# A helical minibinder against the loops of a DUF6978 protein

The target was a protein of the DUF6978 family from Sulfurimonadaceae. Its site was a cluster of loops presenting basic side chains, exposed backbone groups and several hydrophobic residues.

Target sequence: MALTNEQAKLLFGLEKETESRSYKLPNPNEILTISLSAKDERFKDELFSLDISRKSLSLKKKTFQKRAQENIVLRRLDFFGGHHNPALDHIPNNLESSIVELMKKYTDVRFSNQTHIHFYIDGYGEKWAFPISEFDFGQSDDILDQTKEFCLYCNVTVLPAFNMKDLLCMI

Starting minibinder, 77 residues: NIAEKIYKLEMKGLKDAYAELTQSKSPMDEDEFENLYDDVVDVFKDLIKLANSEEAKKEALKIFKEAMKELQKKANQ

Folding the sequences together gives this model.
Amino acid sequence: MALTNEQAKLLFGLEKETESRSYKLPNPNEILTISLSAKDERFKDELFSLDISRKSLSLKKKTFQKRAQENIVLRRLDFFGGHHNPALDHIPNNLESSIVELMKKYTDVRFSNQTHIHFYIDGYGEKWAFPISEFDFGQSDDILDQTKEFCLYCNVTVLPAFNMKDLLCMI
Amino acid sequence: NIAEKIYKLEMKGLKDAYAELTQSKSPMDEDEFENLYDDVVDVFKDLIKLANSEEAKKEALKIFKEAMKELQKKANQ
């Protein structure tokens, strides 16, 4: 099921809370999925999740993503990795001008081993990505810092405790 | 020690990736190929840094060469 840009903006912007107050961050080759719920009662039945994946051969790679309705990726932050953006063939309706300018700047661009963030855009799904340098993200390579920052970016307003399973988590 | 644990973890990962490449019949798209290629290179560099003997370095190089060979086969299908 496709979202309009207005729906995607609304769902992404909702204030969200985690199902649990404590989570163990993933070691290499693991994935953590955090169930989220919207604080706004009008959206209490909306399904949200936040995934933290280290299912990559390369230890430096991590994927953080925010999903709605089980399978719609609203945002995906890939620490390192490659991606080829589509060619911009139309201007989507009701999309923020700042995002349209990024699409113009990065039309058909290929990223190689570069940290980037995917955006859901009606008509494109989450195929568009932009370098993290275009956004106000910190430069920490610590998974704890990265997790907290992505949670705040996704409007998770009360952070749970994030714990490490062991020293491998810090890699 | 932690360096030895990381070496073993990455060596297992590289061997598993190699095994998956030899077993998989699915085509690999351009993004999948580029990402796996970069991962294999990154892991190899780490293994060389972490290796505590010439034997460990030789094993890492052997598996790296085998994985790169299988990647090239996927690119040519």

All structures and outcomes described here were computed by a model, and none was measured in an experiment.

At the start, binder helix 1 lay against target Pro28, Leu59 and Ile171, while helix 2 touched target Leu57 and offered acidic side chains to target Lys60, Lys61 and Arg110. Each variant was made from the running best and compared with it, and its changes were carried forward only if it ranked higher.

## The two helices and the target's Ser56–Lys61 loop

The first variant combined Asp39→Glu and Asp42→Leu in helix 2, and it ranked far lower than the starting design. Binder Asp39 had hydrogen-bonded to target Ser56, rested against Leu57 and Ser58, and formed a salt bridge with Lys61. Binder Asp42 had paired with target Lys60. The variant could not be placed reliably on the target, so its contacts were unknown, and the effects of lengthening one acid and removing the other could not be separated.

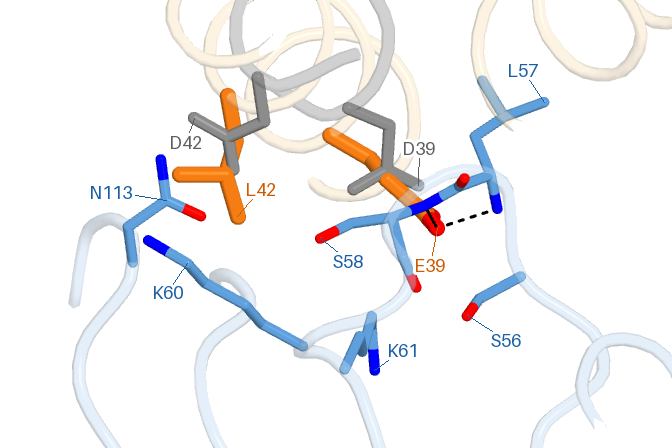
Asp39→Glu and Asp42→Leu beside target Ser56, Leu57, Ser58, Lys60 and Lys61, with old side chains gray, new ones orange and target residues blue. The close-ups each come from a single predicted structure, whose polar contacts are dashed; the discussion ignores those that don't recur across predictions.

Gly13→Asn in helix 1, together with Asp46→Glu in helix 2, was predicted to strengthen binding, and this variant became the running best. Binder Gly13 had only grazed target Leu57, whereas the asparagine hydrogen-bonded to that residue's backbone and to target Asn29. Neither acid at position 46 held a steady contact. Elsewhere, binder Ala17 met target Leu57, while hydrogen bonds to target Ser56 and Ser112 disappeared. An amide suits exposed loop backbone, making position 13 the likelier contributor, although neither change was tested alone.

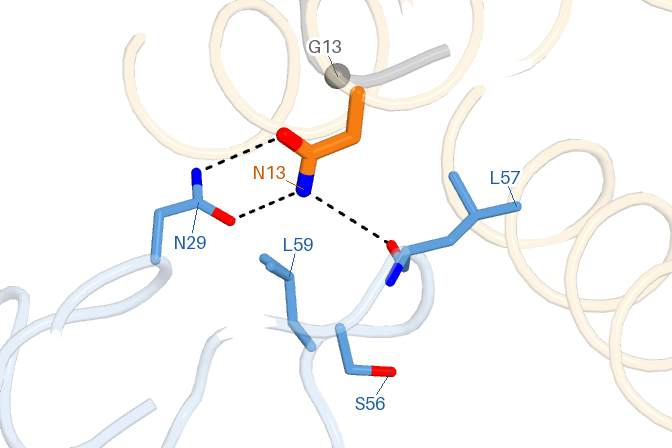
Gly13→Asn with target Asn29, Ser56, Leu57 and Leu59.

## The flanks at target Arg110 and Ile171

For Asp31→Tyr in helix 2, the predicted effect was negative. The aspartate had touched target His83, hydrogen-bonded to the backbone of His84 and formed a salt bridge with Arg110. Tyrosine merely leaned on His84, and binder Glu30 and Glu34 lost their packing against target Arg110. The aromatic contact apparently did not repay the loss of a charge pair and a hydrogen bond.

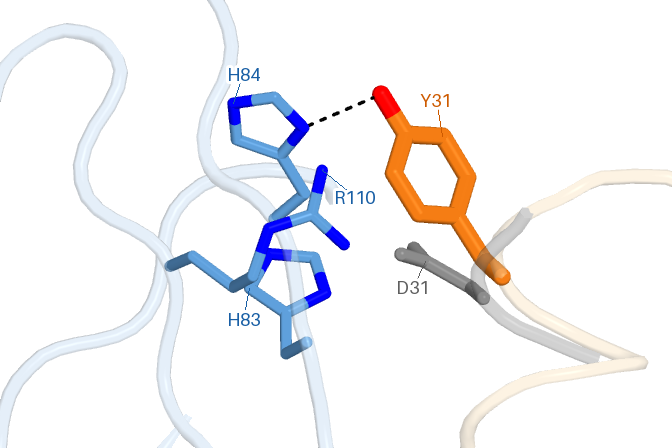
Asp31→Tyr near target His83, His84 and Arg110.

The helix 1 pair Ile6→Lys and Ala17→Phe ranked higher and was carried forward. Lysine kept the isoleucine's contact with target Ile171 and also reached Leu59, plausibly through the hydrocarbon part of its side chain. Phenylalanine met target Leu57 as alanine had, but offered more nonpolar surface. Binder Leu14 joined it there, and binder Glu10 gained contact with target Ser58 and a hydrogen bond to the Leu59 backbone. Meanwhile, binder Glu30 parted from target Arg110. How the two changes shared the benefit remained unresolved.

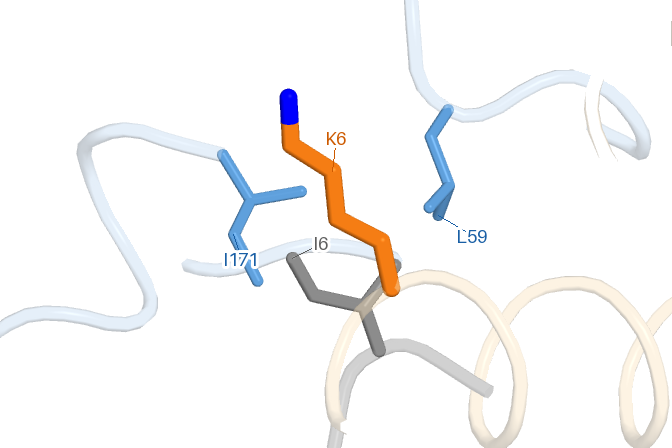
Ile6→Lys alongside target Leu59 and Ile171.

## The center around target Leu57 and Ser58

Asp39→Glu, now made alone in helix 2, was computed to be favorable and entered the running best. By this stage the aspartate had only its salt bridge with target Lys61. Glutamate preserved that bridge, settled against target Leu57 and Ser58, and hydrogen-bonded to the Ser58 backbone, suggesting that the extra methylene supplied useful reach. Binder Asp42 also met target Phe80, and binder Glu46 paired with target Lys60. In hindsight, this cast suspicion on Asp42→Leu in the first variant, although the backgrounds differed.

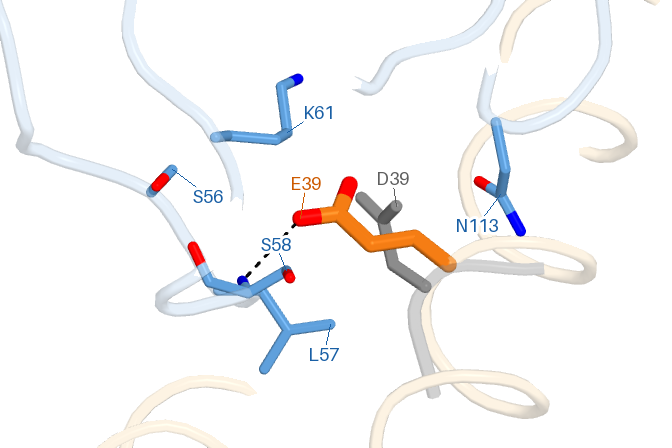
Asp39→Glu with target Ser56, Leu57, Ser58 and Lys61.

A variant carrying Glu10→Tyr in helix 1 and Val43→His in helix 2 was predicted to weaken binding greatly. Tyrosine still touched target Leu59, but lacked the glutamate's hydrogen bond to its backbone and the contact with Ser58. Histidine kept the valine's contact with target Leu57 and likewise lost Ser58. Binder Leu14 also left target Leu57. Either ring, or both, may have been too bulky to fit closely against the loop.

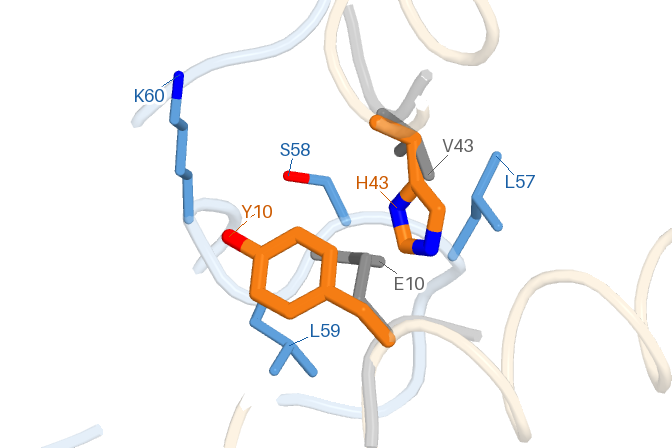
Glu10→Tyr and Val43→His around target Leu57, Ser58, Leu59 and Lys60.

With Glu10→Gln and Glu39→His, one in each helix, the design ranked far lower. Glutamine hydrogen-bonded to the backbone of target Leu57 and Leu59, though it no longer touched Ser58. Histidine lay against target Lys61 and Gly81, without the glutamate's salt bridge or its bond to the Ser58 backbone. Removing two negative charges beside a lysine-bearing loop was a plausible cause, but neither change was isolated.

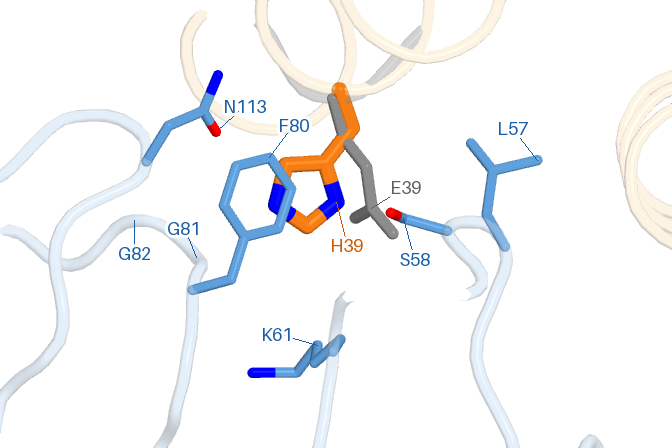
Glu39→His among target Leu57, Ser58, Lys61 and Gly81.

Val43→Gly in helix 2 was computed to be strongly unfavorable. Valine had nestled against target Leu57 and Ser58, and glycine made no lasting contact. Binder Leu14 lost target Leu57, and the more distant binder Asp31 lost target His84. Glycine both removes nonpolar surface and tends to destabilize helices, so the cost may have been partly structural.

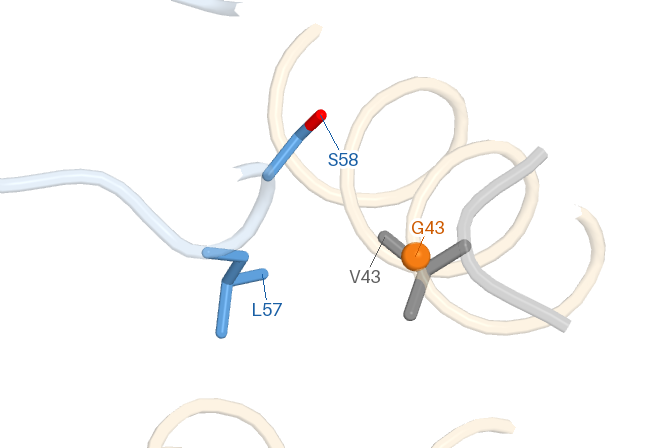
Val43→Gly next to target Leu57 and Ser58.

## The polar edge at target Ser112 and Asn113

The predicted effect of Asp38→Arg in helix 2 was large and negative. Aspartate had hydrogen-bonded to target Ser112 and, through its own backbone, to Asn113, whereas arginine only brushed Ser112. Farther along the helix, binder Asp42 lost target Phe80, and binder Glu46 lost its bridge to target Lys60. A long cation probably fitted poorly where a short hydrogen-bond acceptor had served, especially on an already basic surface.

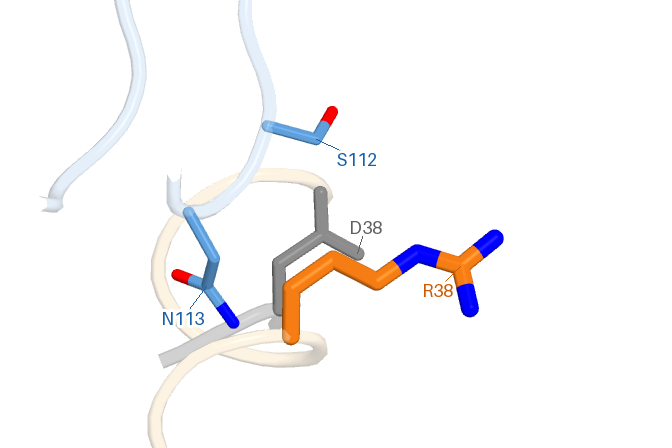
Asp38→Arg facing target Ser112 and Asn113.

## Helix 1 beside target Pro28 and Asn29

Leu9→Phe in helix 1 ranked lower than the running best. The ring retained the leucine's contacts with target Pro28 and Leu59 and added Ile171. Binder Glu39 gained a hydrogen bond to the backbone of target Leu57, while binder Asp42 lost target Phe80. These contacts did not readily explain the result.

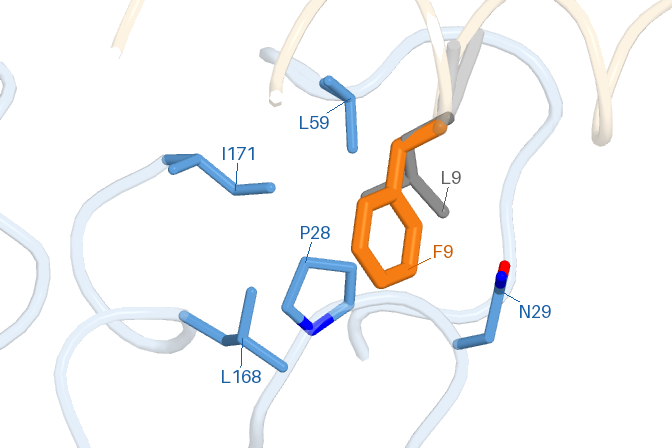
Leu9→Phe with target Pro28, Leu59 and Ile171.

Pairing Leu9→Phe with Glu34→Leu in helix 2 was predicted to impair binding. The ring additionally reached target Leu168, and binder Leu34 lay against target Arg110 as glutamate had. Helix 2, however, lost its hydrogen bond to target Asn113, its contact with Phe80, and the bridge from binder Glu46 to target Lys60. Since phenylalanine alone had already ranked lower, no separate cost could be assigned to position 34.

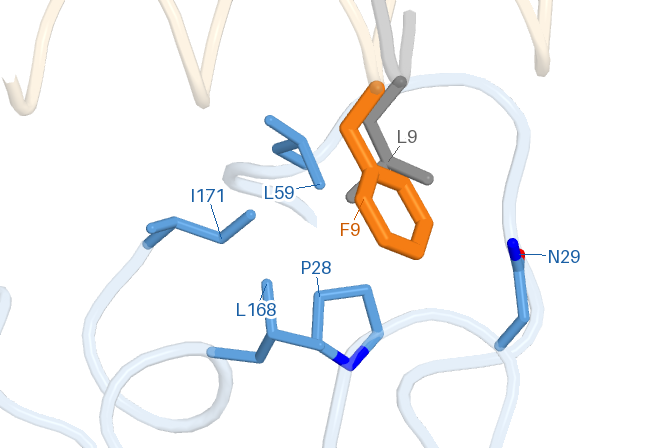
Leu9→Phe amid target Pro28, Leu59, Leu168 and Ile171.

When Leu9→Phe came with Asp42→Leu in helix 2, the variant ranked far lower. The ring had the same partners as in the preceding variant. Binder Leu42 touched target Ser58 and Phe80 but could not keep the salt bridge with Lys60, and hydrogen bonds to target Ser56 and His84 vanished elsewhere. The drop exceeded that for phenylalanine alone, suggesting that the acid at position 42 mattered.

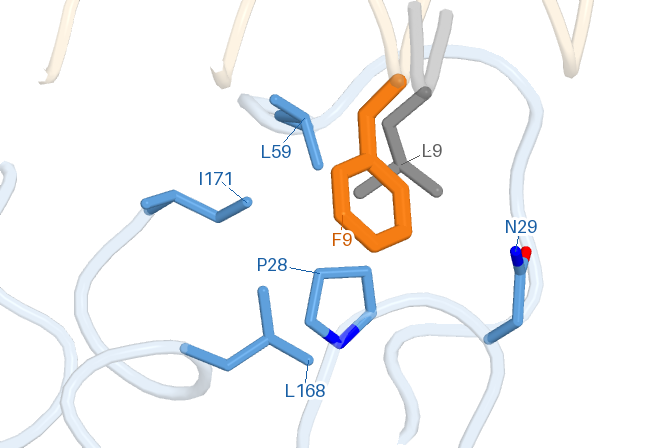
Leu9→Phe shown with target Pro28, Asn29, Leu59, Leu168 and Ile171.

Leu9→Ile and Asn13→Tyr, a turn apart on helix 1, were together computed to be highly unfavorable. Isoleucine kept target Leu59 but lost Pro28. Tyrosine covered target Pro28, Asn29 and Leu59, giving up the asparagine's hydrogen bonds to Asn29 and to the backbone of Ser56 and Leu57. Binder Asp42 also separated from target Lys60 and Phe80. Trading a polar network for bulk may have been costly, though the isoleucine could also have contributed.

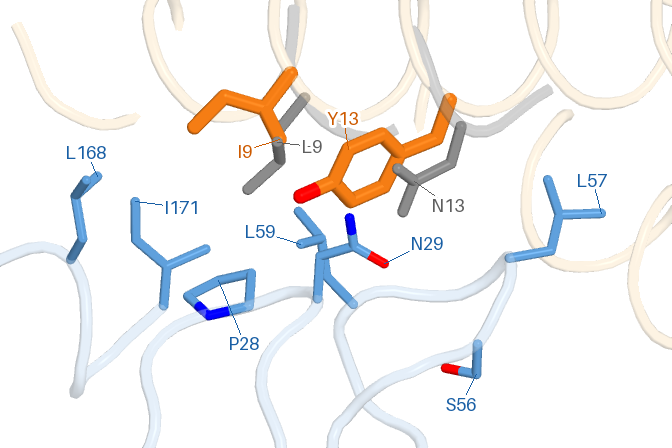
Asn13→Tyr and Leu9→Ile near target Pro28, Asn29, Ser56, Leu57 and Leu59.

Asn13→Asp in helix 1 with Asp38→Asn in helix 2 was predicted to weaken binding severely. Binder Asn13 had bonded to target Asn29, Ser56 and Leu57, and binder Asp38 to target Ser112 and Asn113. No dependable arrangement of the new complex emerged, so its contacts offered no explanation. Because size and net charge were conserved, the placement of charge and hydrogen-bond donors probably mattered. An ionized aspartate side chain, unlike an amide, cannot donate to a backbone carbonyl.

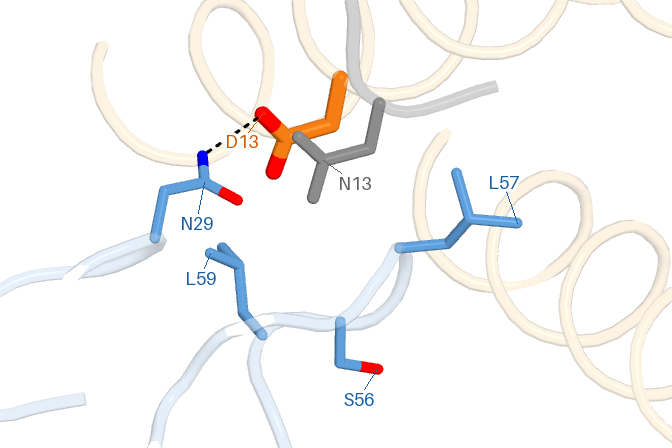
Asn13→Asp beside target Asn29, Ser56, Leu57 and Leu59.

## The start of helix 1 and the acidic face of helix 2

Glu4→Asp, early in helix 1, left the ranking essentially unchanged and was not retained. Neither residue engaged the target steadily, and the charge stayed the same, consistent with a position outside the interface.

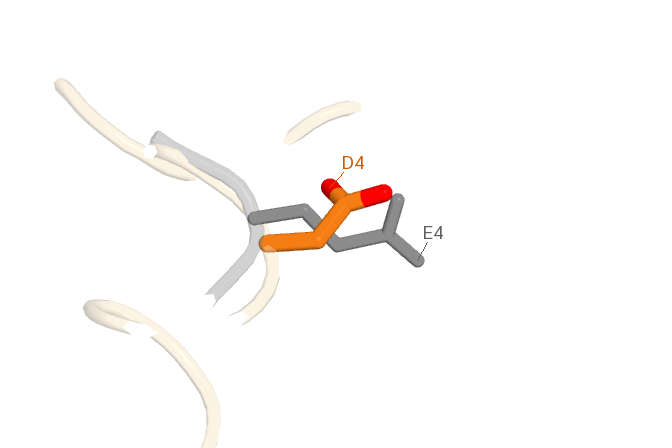
Glu4→Asp, with no target residue near enough to be drawn.

Asp31→Tyr and Asp42→Tyr in helix 2 had a negative predicted effect. Binder Tyr31 again touched target His84 without the hydrogen bond or the Arg110 salt bridge. Binder Tyr42 spread across target Ser58, Lys60 and Phe80 in place of the aspartate's charge pair, and binder Glu39 and Glu46 lost their salt bridges too. The decline was milder than in either variant containing Asp42→Leu. Broader aromatic contact may have compensated in part, but the accompanying changes differed.

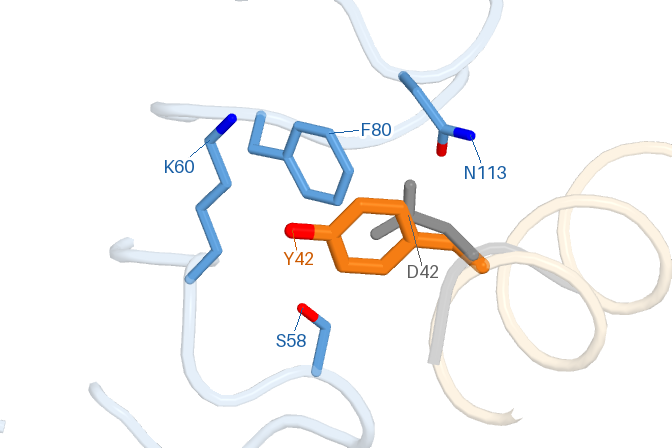
Asp42→Tyr with target Ser58, Lys60, Phe80 and Asn113.

## The interface as a whole

The overall best design carried Ile6→Lys, Gly13→Asn, Ala17→Phe, Asp39→Glu and Asp46→Glu. It ranked far higher than the start, and its interface was predicted with confidence.

Final sequence: NIAEKKYKLEMKNLKDFYAELTQSKSPMDEDEFENLYDEVVDVFKELIKLANSEEAKKEALKIFKEAMKELQKKANQ

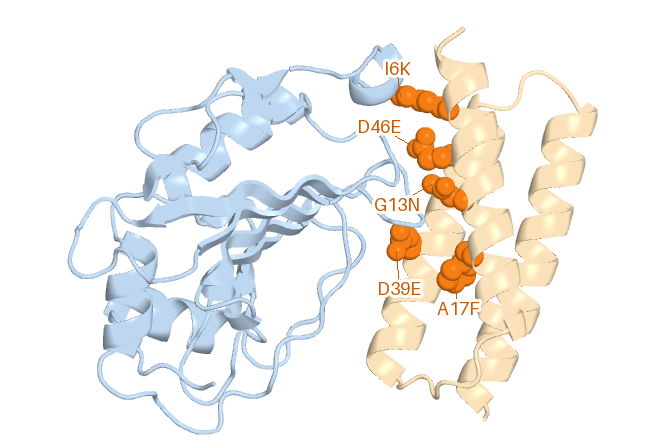
The whole final complex, with the target pale blue, the binder pale orange and side chains that differ from the start as orange spheres.

The predictions favored a binder that held the target's Ser56–Lys61 loop by both backbone and side chains. An amide at binder position 13 and glutamates at 10 and 39 supplied hydrogen bonds to that backbone. Binder Leu14, Phe17 and a compact valine at 43 surrounded target Leu57, while binder Lys6 and Leu9 covered target Leu59. The evidence for positions 6, 10, 13, 17 and 46 came only from paired changes, and position 14 was never varied.

Along helix 2, the predictions favored acids: binder Asp31 for target His84 and Arg110, binder Asp38 for target Ser112, binder Glu39 for target Lys61, and binder Asp42 and Glu46 for target Lys60. They disfavored phenylalanine at 9, tyrosine at 31, arginine at 38 and glycine at 43, as well as every combination that replaced binder Glu10, Asn13, Glu39 or Asp42. Overall, the modelled site preferred well-placed hydrogen bonds and charge pairs around a closely fitted nonpolar center, and extra bulk did not make up for their loss.